# Substitutions in a minibinder against a Caudoviricetes kinase

The target is a non-specific serine/threonine protein kinase from Caudoviricetes.

Target sequence: MRKLIGKGTFTKAYQISETEVEIVSICPAKECYALFSQGNTFAPVIEKIDYREDGFSVYNMPLYPKVTAPKKQLNAKAYAIYSELRKISCQYNMSYNSFVEAVEALNLSEDDKEQIIDIASDVANAIDCDDMGFEISPRNITTDDNGNLIMLDCFFSRKLLRSTRK

Starting binder sequence: MTAIARMHIERSPLRRGGYKLLVVIEVMPPNGNKWHLVEAHRTDVDAADDDDPAMRRALRDAIALAEELAAEYRAKGYEVEPIEIKQ

A model of the two together, with the target as the first chain:
């Protein structure tokens, strides 16, 4: 049974089994994750399974849990990373280069910085370096069975977001 | 209308040196108006700059992969555009 479990301006998410979600979206960040970011420490597992003539794409993804209490649901290392990223979450004029500078200043390992910046690089290439924004909060993260941090929807197009709010 | 595939090779610098080199494949459905990303193949290259012999080798290998993929897409019935190497 296909059950709608999430709806945004450009995305619908359907639970199609106990463990799987189908996503229908025109959002370029999902394509980026499916094609460029697989294997990255902080990226969700997501596979592009179809494309449509109307510009929408169809993806498969595991059913990830909602995060309502990051301190309790993330493991200690993941929560520390989340907490560091929260420090830069509200910077609205953040381009890719500004994001890189901000991440470099955080108290994160070099490996974690590299993984985070690698995702941002992929998104900036797909969207535009000057148009990328970043926000991290419980609504746009998830976790896995080990309590690791997964950034589901933390990067976005600032122009697209502004157009939908007007 | 025939589905169209296009392929390009990109490189961009990595945080701690070197480059990521991508072979990217996009398709346009027969009546579509948008390119869809369908494949991306990444190689990290330990090169100081674009003139490094390691970069030249990696680019030759990427071109060979793109030609092989172009042949595969033609066999599937796609019209394939010439391979583009991005600057």
């Amino acid at each position: 049974m296909r059950k709608l479990i999430g709806k945004g301006t450009f995305t619908k998410a359907y639970q199609i089994s106990e463990t799987e979600v189908e996503i229908v979206s025109i959002c370029p960040a999902k394509e980026c994750y499916a094609l460029f970011s697989q294997g990255n420490t902080f990226a969700p597992v997501i596979e592009k399974i179809d494309y449509r003539e109307d510009g929408f794409s169809v993806y498969n993804m595991p059913l990830y849990p909602k995060v309502t209490a990051p301190k309790k649901q993330l493991n200690a290392k993941a929560y520390a990373i989340y907490s560091e990223l929260r420090k830069i979450s509200c910077q609205y004029n953040m381009s890719y280069n500004s994001f890189v500078e901000a991440v470099e200043a955080l108290n994160l390992s070099e490996d974690d910085k590299e993984q985070i910046i690698d995702i941002a690089s992929d998104v900036a290439n797909a969207i535009d370096c000057d148009d990328m924004g970043f926000e991290i909060s419980p609504r746009n993260i998830t976790t896995d069975d080990n309590g690791n941090l997964i950034m589901l929807d933390c990067f976005f197009s600032r122009k697209l977001l502004r157009s939908t709010r007007k | 209308m025939t589905a169209i595939a296009r392929m390009h090779i990109e490189r961009s610098p990595l945080r701690r040196g070197g480059y990521k080199l991508l072979v990217v494949i996009e398709v346009m459905p027969p009546n579509g108006n948008k390119w869809h990303l369908v494949e991306a193949h990444r190689t990290d290259v330990d090169a100081a700059d674009d003139d490094d012999p390691a970069m030249r080798r990696a680019l030759r290998d990427a071109i060979a992969l793109a030609e092989e993929l172009a042949a595969e897409y033609r066999a599937k019935g796609y019209e394939v555009e010439p391979i583009e190497i991005k600057q």

All structures and binding effects described here are computed predictions, not measurements.

## Step 1: Lys20Tyr

Lys20Tyr makes predicted binding much weaker than in the starting design, which remains the running best. From the binder's second strand, Lys20 forms salt bridges with target Asp118 and Asp122 and a hydrogen bond to Ser121. The variant cannot be placed reliably on the target, probably because a bulky, neutral ring cannot replace a positive charge between acidic side chains.

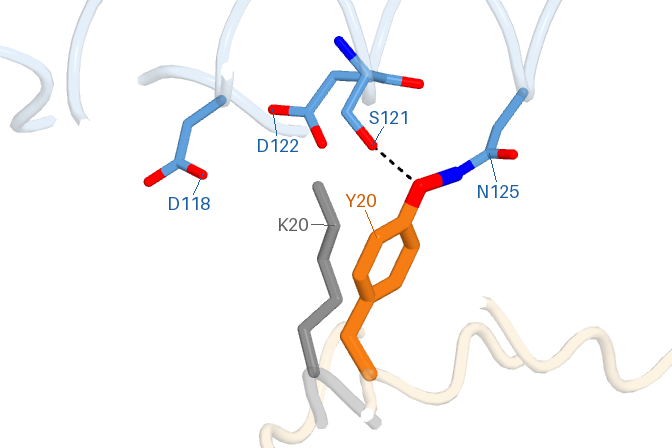
Lys20Tyr near target Asp118, Ser121, Asp122 and Asn125, with the old side chain gray, the new one orange and target residues blue. Here and below, any dashes link polar atoms that lie close in one sampled model; a bond that most other predictions lack is treated as absent in the text.

## Step 2: Ala40Ser/Arg42Lys

The calculation strongly disfavors Ala40Ser/Arg42Lys, and the pair is dropped. On the binder's third strand, Ala40 rests against target Leu35 and Phe36, while Arg42 forms a salt bridge with Asp118. No dependable binding arrangement emerges. Serine adds polarity at a hydrophobic patch and lysine shortens the reach of the charge, so either could be responsible.

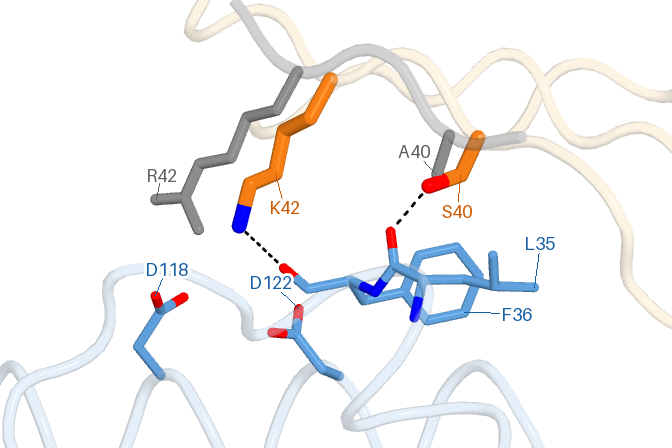
Ala40Ser/Arg42Lys with target Leu35, Phe36, Asp118 and Asp122.

## Step 3: His36Ser/Arg42Lys

With His36Ser/Arg42Lys, predicted binding is again far weaker, so the starting design stays. Binder His36, on the third strand, hydrogen-bonds to target Lys48, Ser57 and the backbone of Arg52, and lies against Tyr51 and Gly55. Serine is probably too small to span that site, but the variant's position is uncertain. Arg42Lys is common to this step and the previous one, which makes it suspect without isolating it.

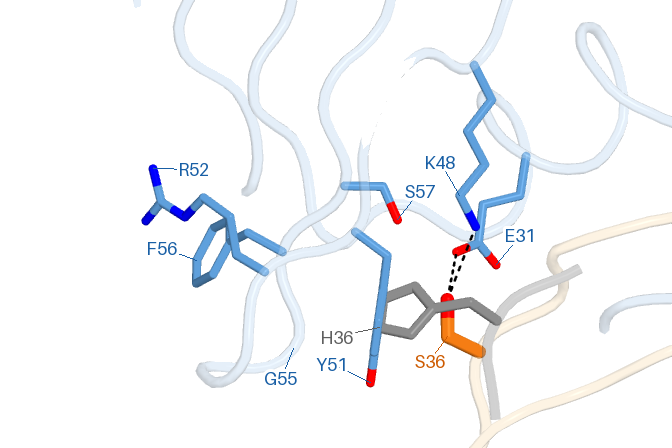
His36Ser with target Glu31, Lys48, Tyr51, Arg52, Gly55, Phe56 and Ser57.

## Step 4: Arg15Tyr

Arg15Tyr gives stronger predicted binding and becomes the running best. In a binder loop, Arg15 forms salt bridges with target Glu104 and Glu110 but sits close to the like charge of Lys113. Tyrosine lies against Glu104, Lys113, Glu114 and Ile117 and hydrogen-bonds to Glu110. Binder Lys20 also gains a hydrogen bond to the backbone of target Asp118. Relief of repulsion and broader packing seem to outweigh the lost salt bridges.

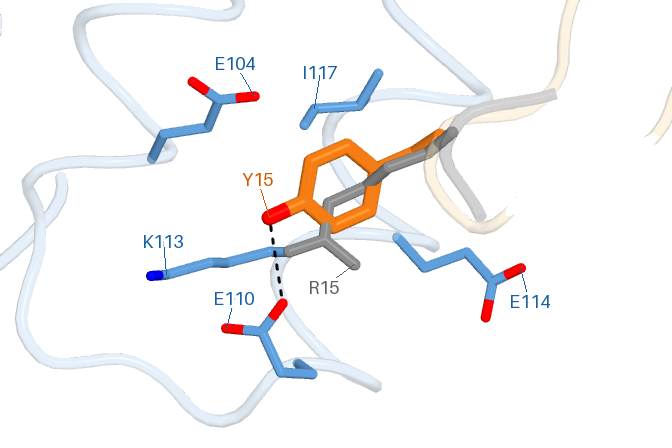
Arg15Tyr with target Glu104, Glu110, Lys113, Glu114 and Ile117.

## Step 5: Pro13Ser

Predicted binding is essentially unchanged by Pro13Ser, which is not carried forward. Neither proline nor serine at this position in the binder's first strand makes lasting contact with the target, consistent with the neutral result.

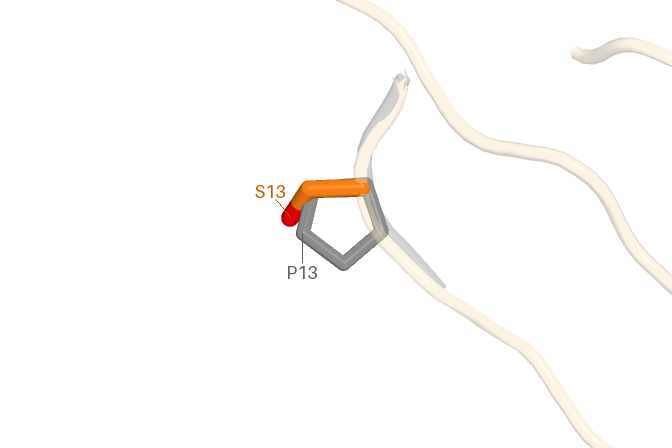
Pro13Ser, with no target residue close enough to be drawn.

## Step 6: Val38Met

The calculation neither favors nor disfavors Val38Met, so valine stays. Both side chains reach from the binder's third strand to target Tyr51. With methionine, binder Val27 loses its own contact with that ring, suggesting that the longer side chain redistributes the packing without improving it.

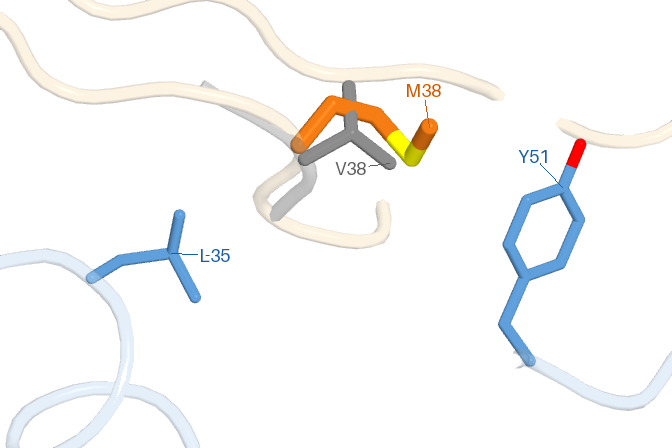
Val38Met with target Leu35 and Tyr51.

## Step 7: Leu14Ser/Arg16Val

Leu14Ser/Arg16Val weakens predicted binding sharply and is set aside. In the running best, binder Leu14 only grazes target Asp118, while the loop residue Arg16 lies along Glu110 and Glu114. The variant has no well-defined placement. Removing a positive charge beside those acids is a plausible cause, though the loss of leucine may also contribute.

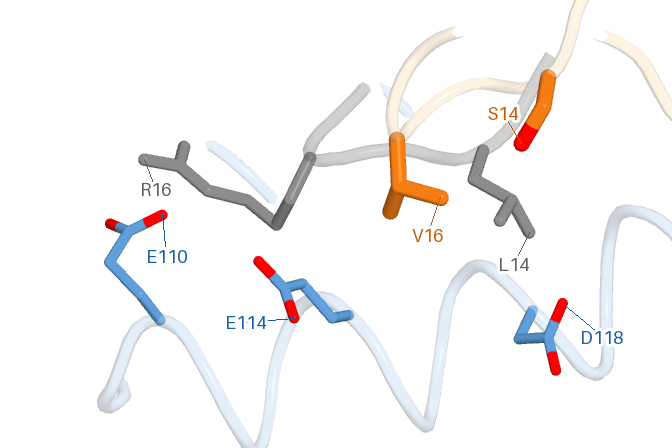
Leu14Ser/Arg16Val with target Glu110, Glu114 and Asp118.

## Step 8: Arg42Phe

Arg42Phe is heavily disfavored by the calculation and is discarded. Phenylalanine cannot reproduce the salt bridge from binder Arg42 to target Asp118, and the modelled complex becomes unreliable. This single substitution shows that position 42 is sensitive in its own right, although it does not settle whether lysine alone would serve.

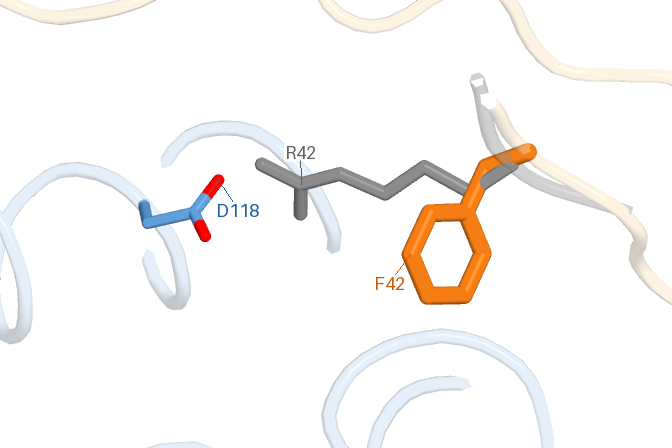
Arg42Phe near target Asp118, with the variant laid onto the earlier design's pose.

## Step 9: Ala40Met

Ala40Met leaves predicted binding about level with the running best, and alanine is retained. Methionine keeps the contact with target Phe36 but not Leu35. Meanwhile, binder Leu22 loses touch with Phe36, and binder Leu37 loses a backbone hydrogen bond to target Glu31. The extra bulk appears to be accommodated at its neighbors' expense.

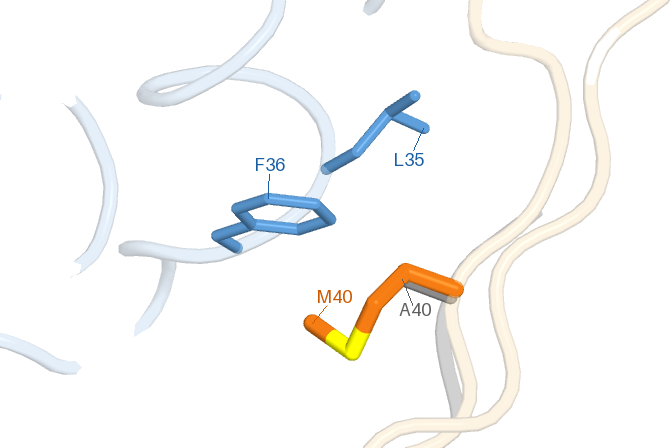
Ala40Met with target Leu35 and Phe36.

## Step 10: Pro29Tyr/Val38Leu

Predicted binding falls steeply with Pro29Tyr/Val38Leu, and neither substitution is kept. Binder Pro29 sits in a loop against target Tyr51 and Glu53, and Val38 also meets Tyr51. The variant cannot be positioned with confidence. Since methionine is tolerated at 38, replacing the compact, rigid proline is the likelier problem, but leucine is not tested alone.

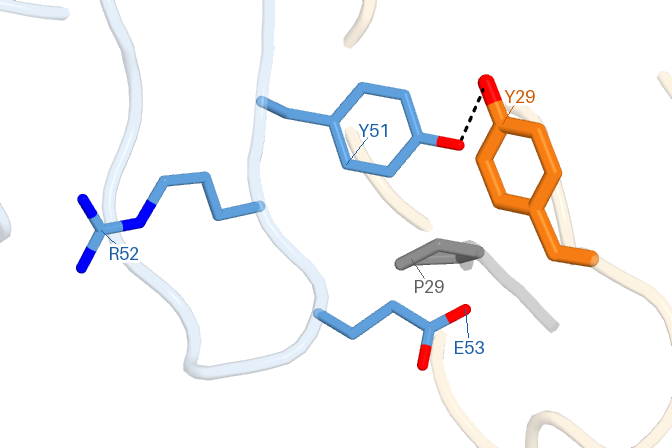
Pro29Tyr with target Tyr51, Arg52 and Glu53.

## Step 11: Leu14Asn

Leu14Asn yields weaker predicted binding, so leucine remains. Its marginal contact with target Asp118 disappears, as do the hydrogen bonds from binder Lys20 to the Asp118 backbone and from the binder Leu37 backbone to target Glu31. So light a contact hardly explains the result. Leucine may instead support the binder's first strand, which would also fit the outcome with serine in step 7.

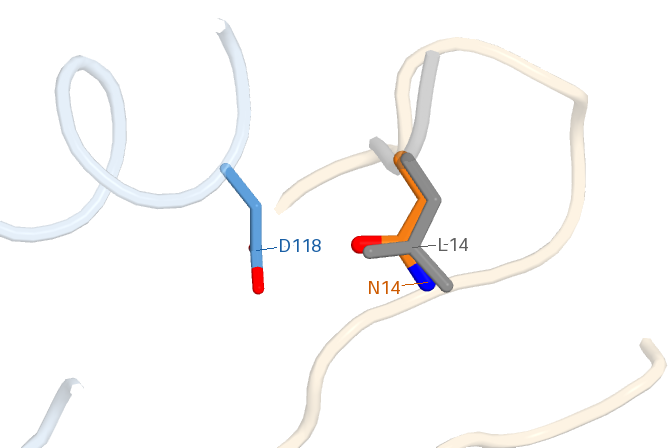
Leu14Asn with target Asp118.

## Step 12: Leu37Ile

The calculation favors Leu37Ile, which joins Arg15Tyr in the running best. Both residues nestle against target Glu31, Leu35 and Phe36 and make backbone hydrogen bonds to Glu31 and Lys48, so the contacts do not explain the gain. Isoleucine's beta-branched side chain generally suits strands and may steady the binder's third one.

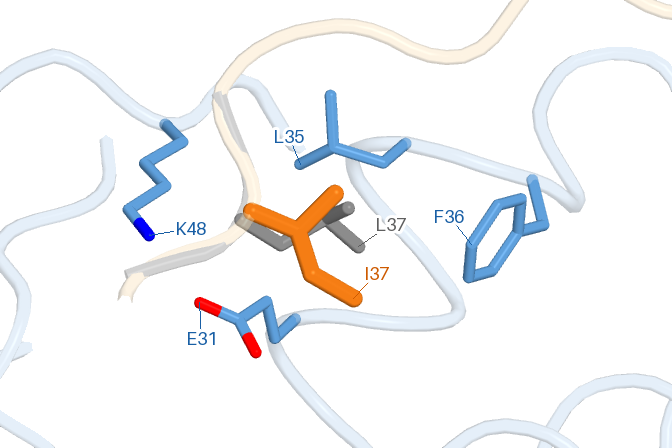
Leu37Ile with target Glu31, Leu35, Phe36 and Lys48.

## Step 13: Arg16Glu

Arg16Glu makes predicted binding far weaker and is rejected. Binder Arg16 now lies against target Glu110 and Asp111, forming a hydrogen bond to the Glu110 backbone and a salt bridge with Asp111. With glutamate, no reliable complex is found. Charge reversal probably turns attraction into repulsion and, together with step 7, suggests that this acidic patch prefers a positive partner.

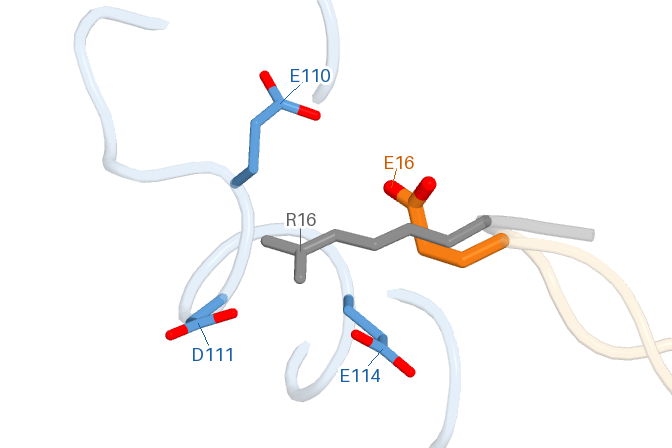
Arg16Glu with target Glu110, Asp111 and Glu114.

## Step 14: Ser12Lys/Leu22Arg

With Ser12Lys/Leu22Arg, predicted binding is much stronger, and both enter the running best. On the binder's first strand, Ser12 only skims target Ser121 and Asn125, whereas lysine lies against Asn125 and hydrogen-bonds to it. On the second strand, arginine preserves Leu22's contact with target Phe36 while adding a hydrogen bond to its backbone and a salt bridge with Asp122. Long side chains with positive tips seem to suit this region, but the credit cannot be divided between them.

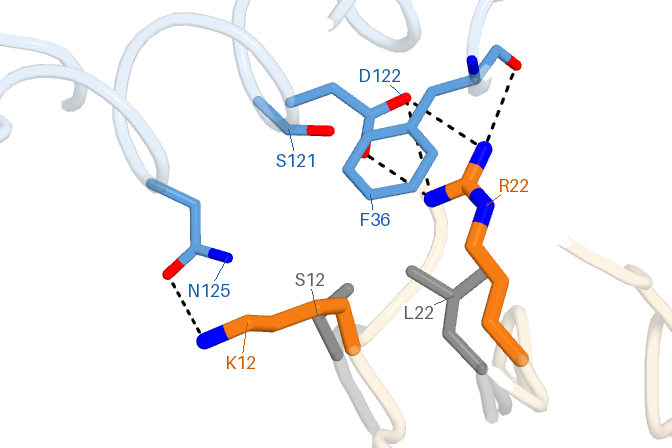
Ser12Lys/Leu22Arg with target Phe36, Ser121, Asp122 and Asn125.

## Step 15: Tyr78Trp

Tyr78Trp makes no appreciable difference to predicted binding and is not adopted. The binder's loop residue Tyr78 hydrogen-bonds to target Tyr51, which tryptophan merely brushes. Elsewhere, binder Glu10 gains a hydrogen bond to target Asn125, possibly offsetting the loss.

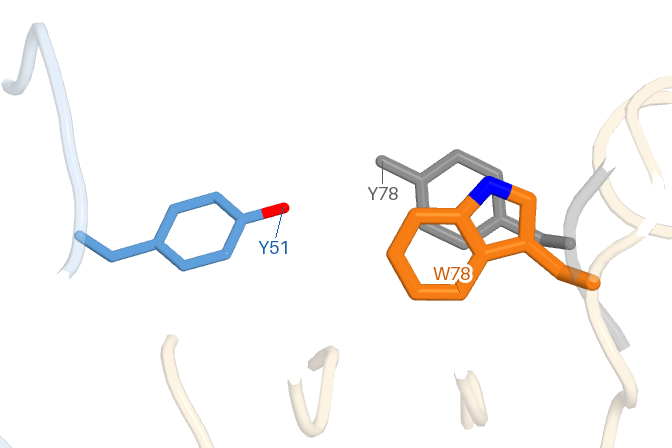
Tyr78Trp with target Tyr51.

## The final design

The best design overall carries Ser12Lys/Arg15Tyr/Leu22Arg/Leu37Ile. Its predicted binding is much stronger than that of the starting design, and its interface is modelled with confidence.

Final binder sequence: MTAIARMHIERKPLYRGGYKLRVVIEVMPPNGNKWHIVEAHRTDVDAADDDDPAMRRALRDAIALAEELAAEYRAKGYEVEPIEIKQ

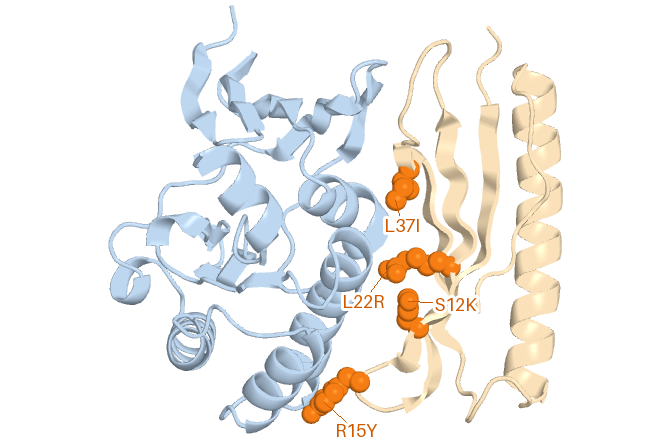
The whole final complex, with the target pale blue, the binder pale orange and side chains that differ from the start as orange spheres.

## What this target wants from a binder

The predictions favor positive side chains facing the target's acidic helical surface: binder Arg16 at Asp111 and Glu114, Lys20 at Asp118 and Asp122, and Arg42 at Asp118. Lys12 and Arg22, favored as a pair, extend this network to target Asn125 and Asp122. At binder position 15, where target Lys113 and Ile117 interrupt the acids, neutral, aromatic tyrosine is preferred to arginine.

Around target Leu35 and Phe36, the calculation favors isoleucine at binder position 37, with Val24, Ala40 and the stem of Arg22 also covering Phe36. Target Tyr51 is met by binder Val27, Pro29, His36, Val38 and Tyr78. Larger residues at 38, 40 or 78 bring no predicted gain. His36 and Pro29 are prudent to keep, although each is replaced only in combination.

The predictions argue against aromatic replacements at binder positions 20 and 42, a negative charge at 16, and small polar residues in place of Leu14, even though that leucine scarcely meets the target.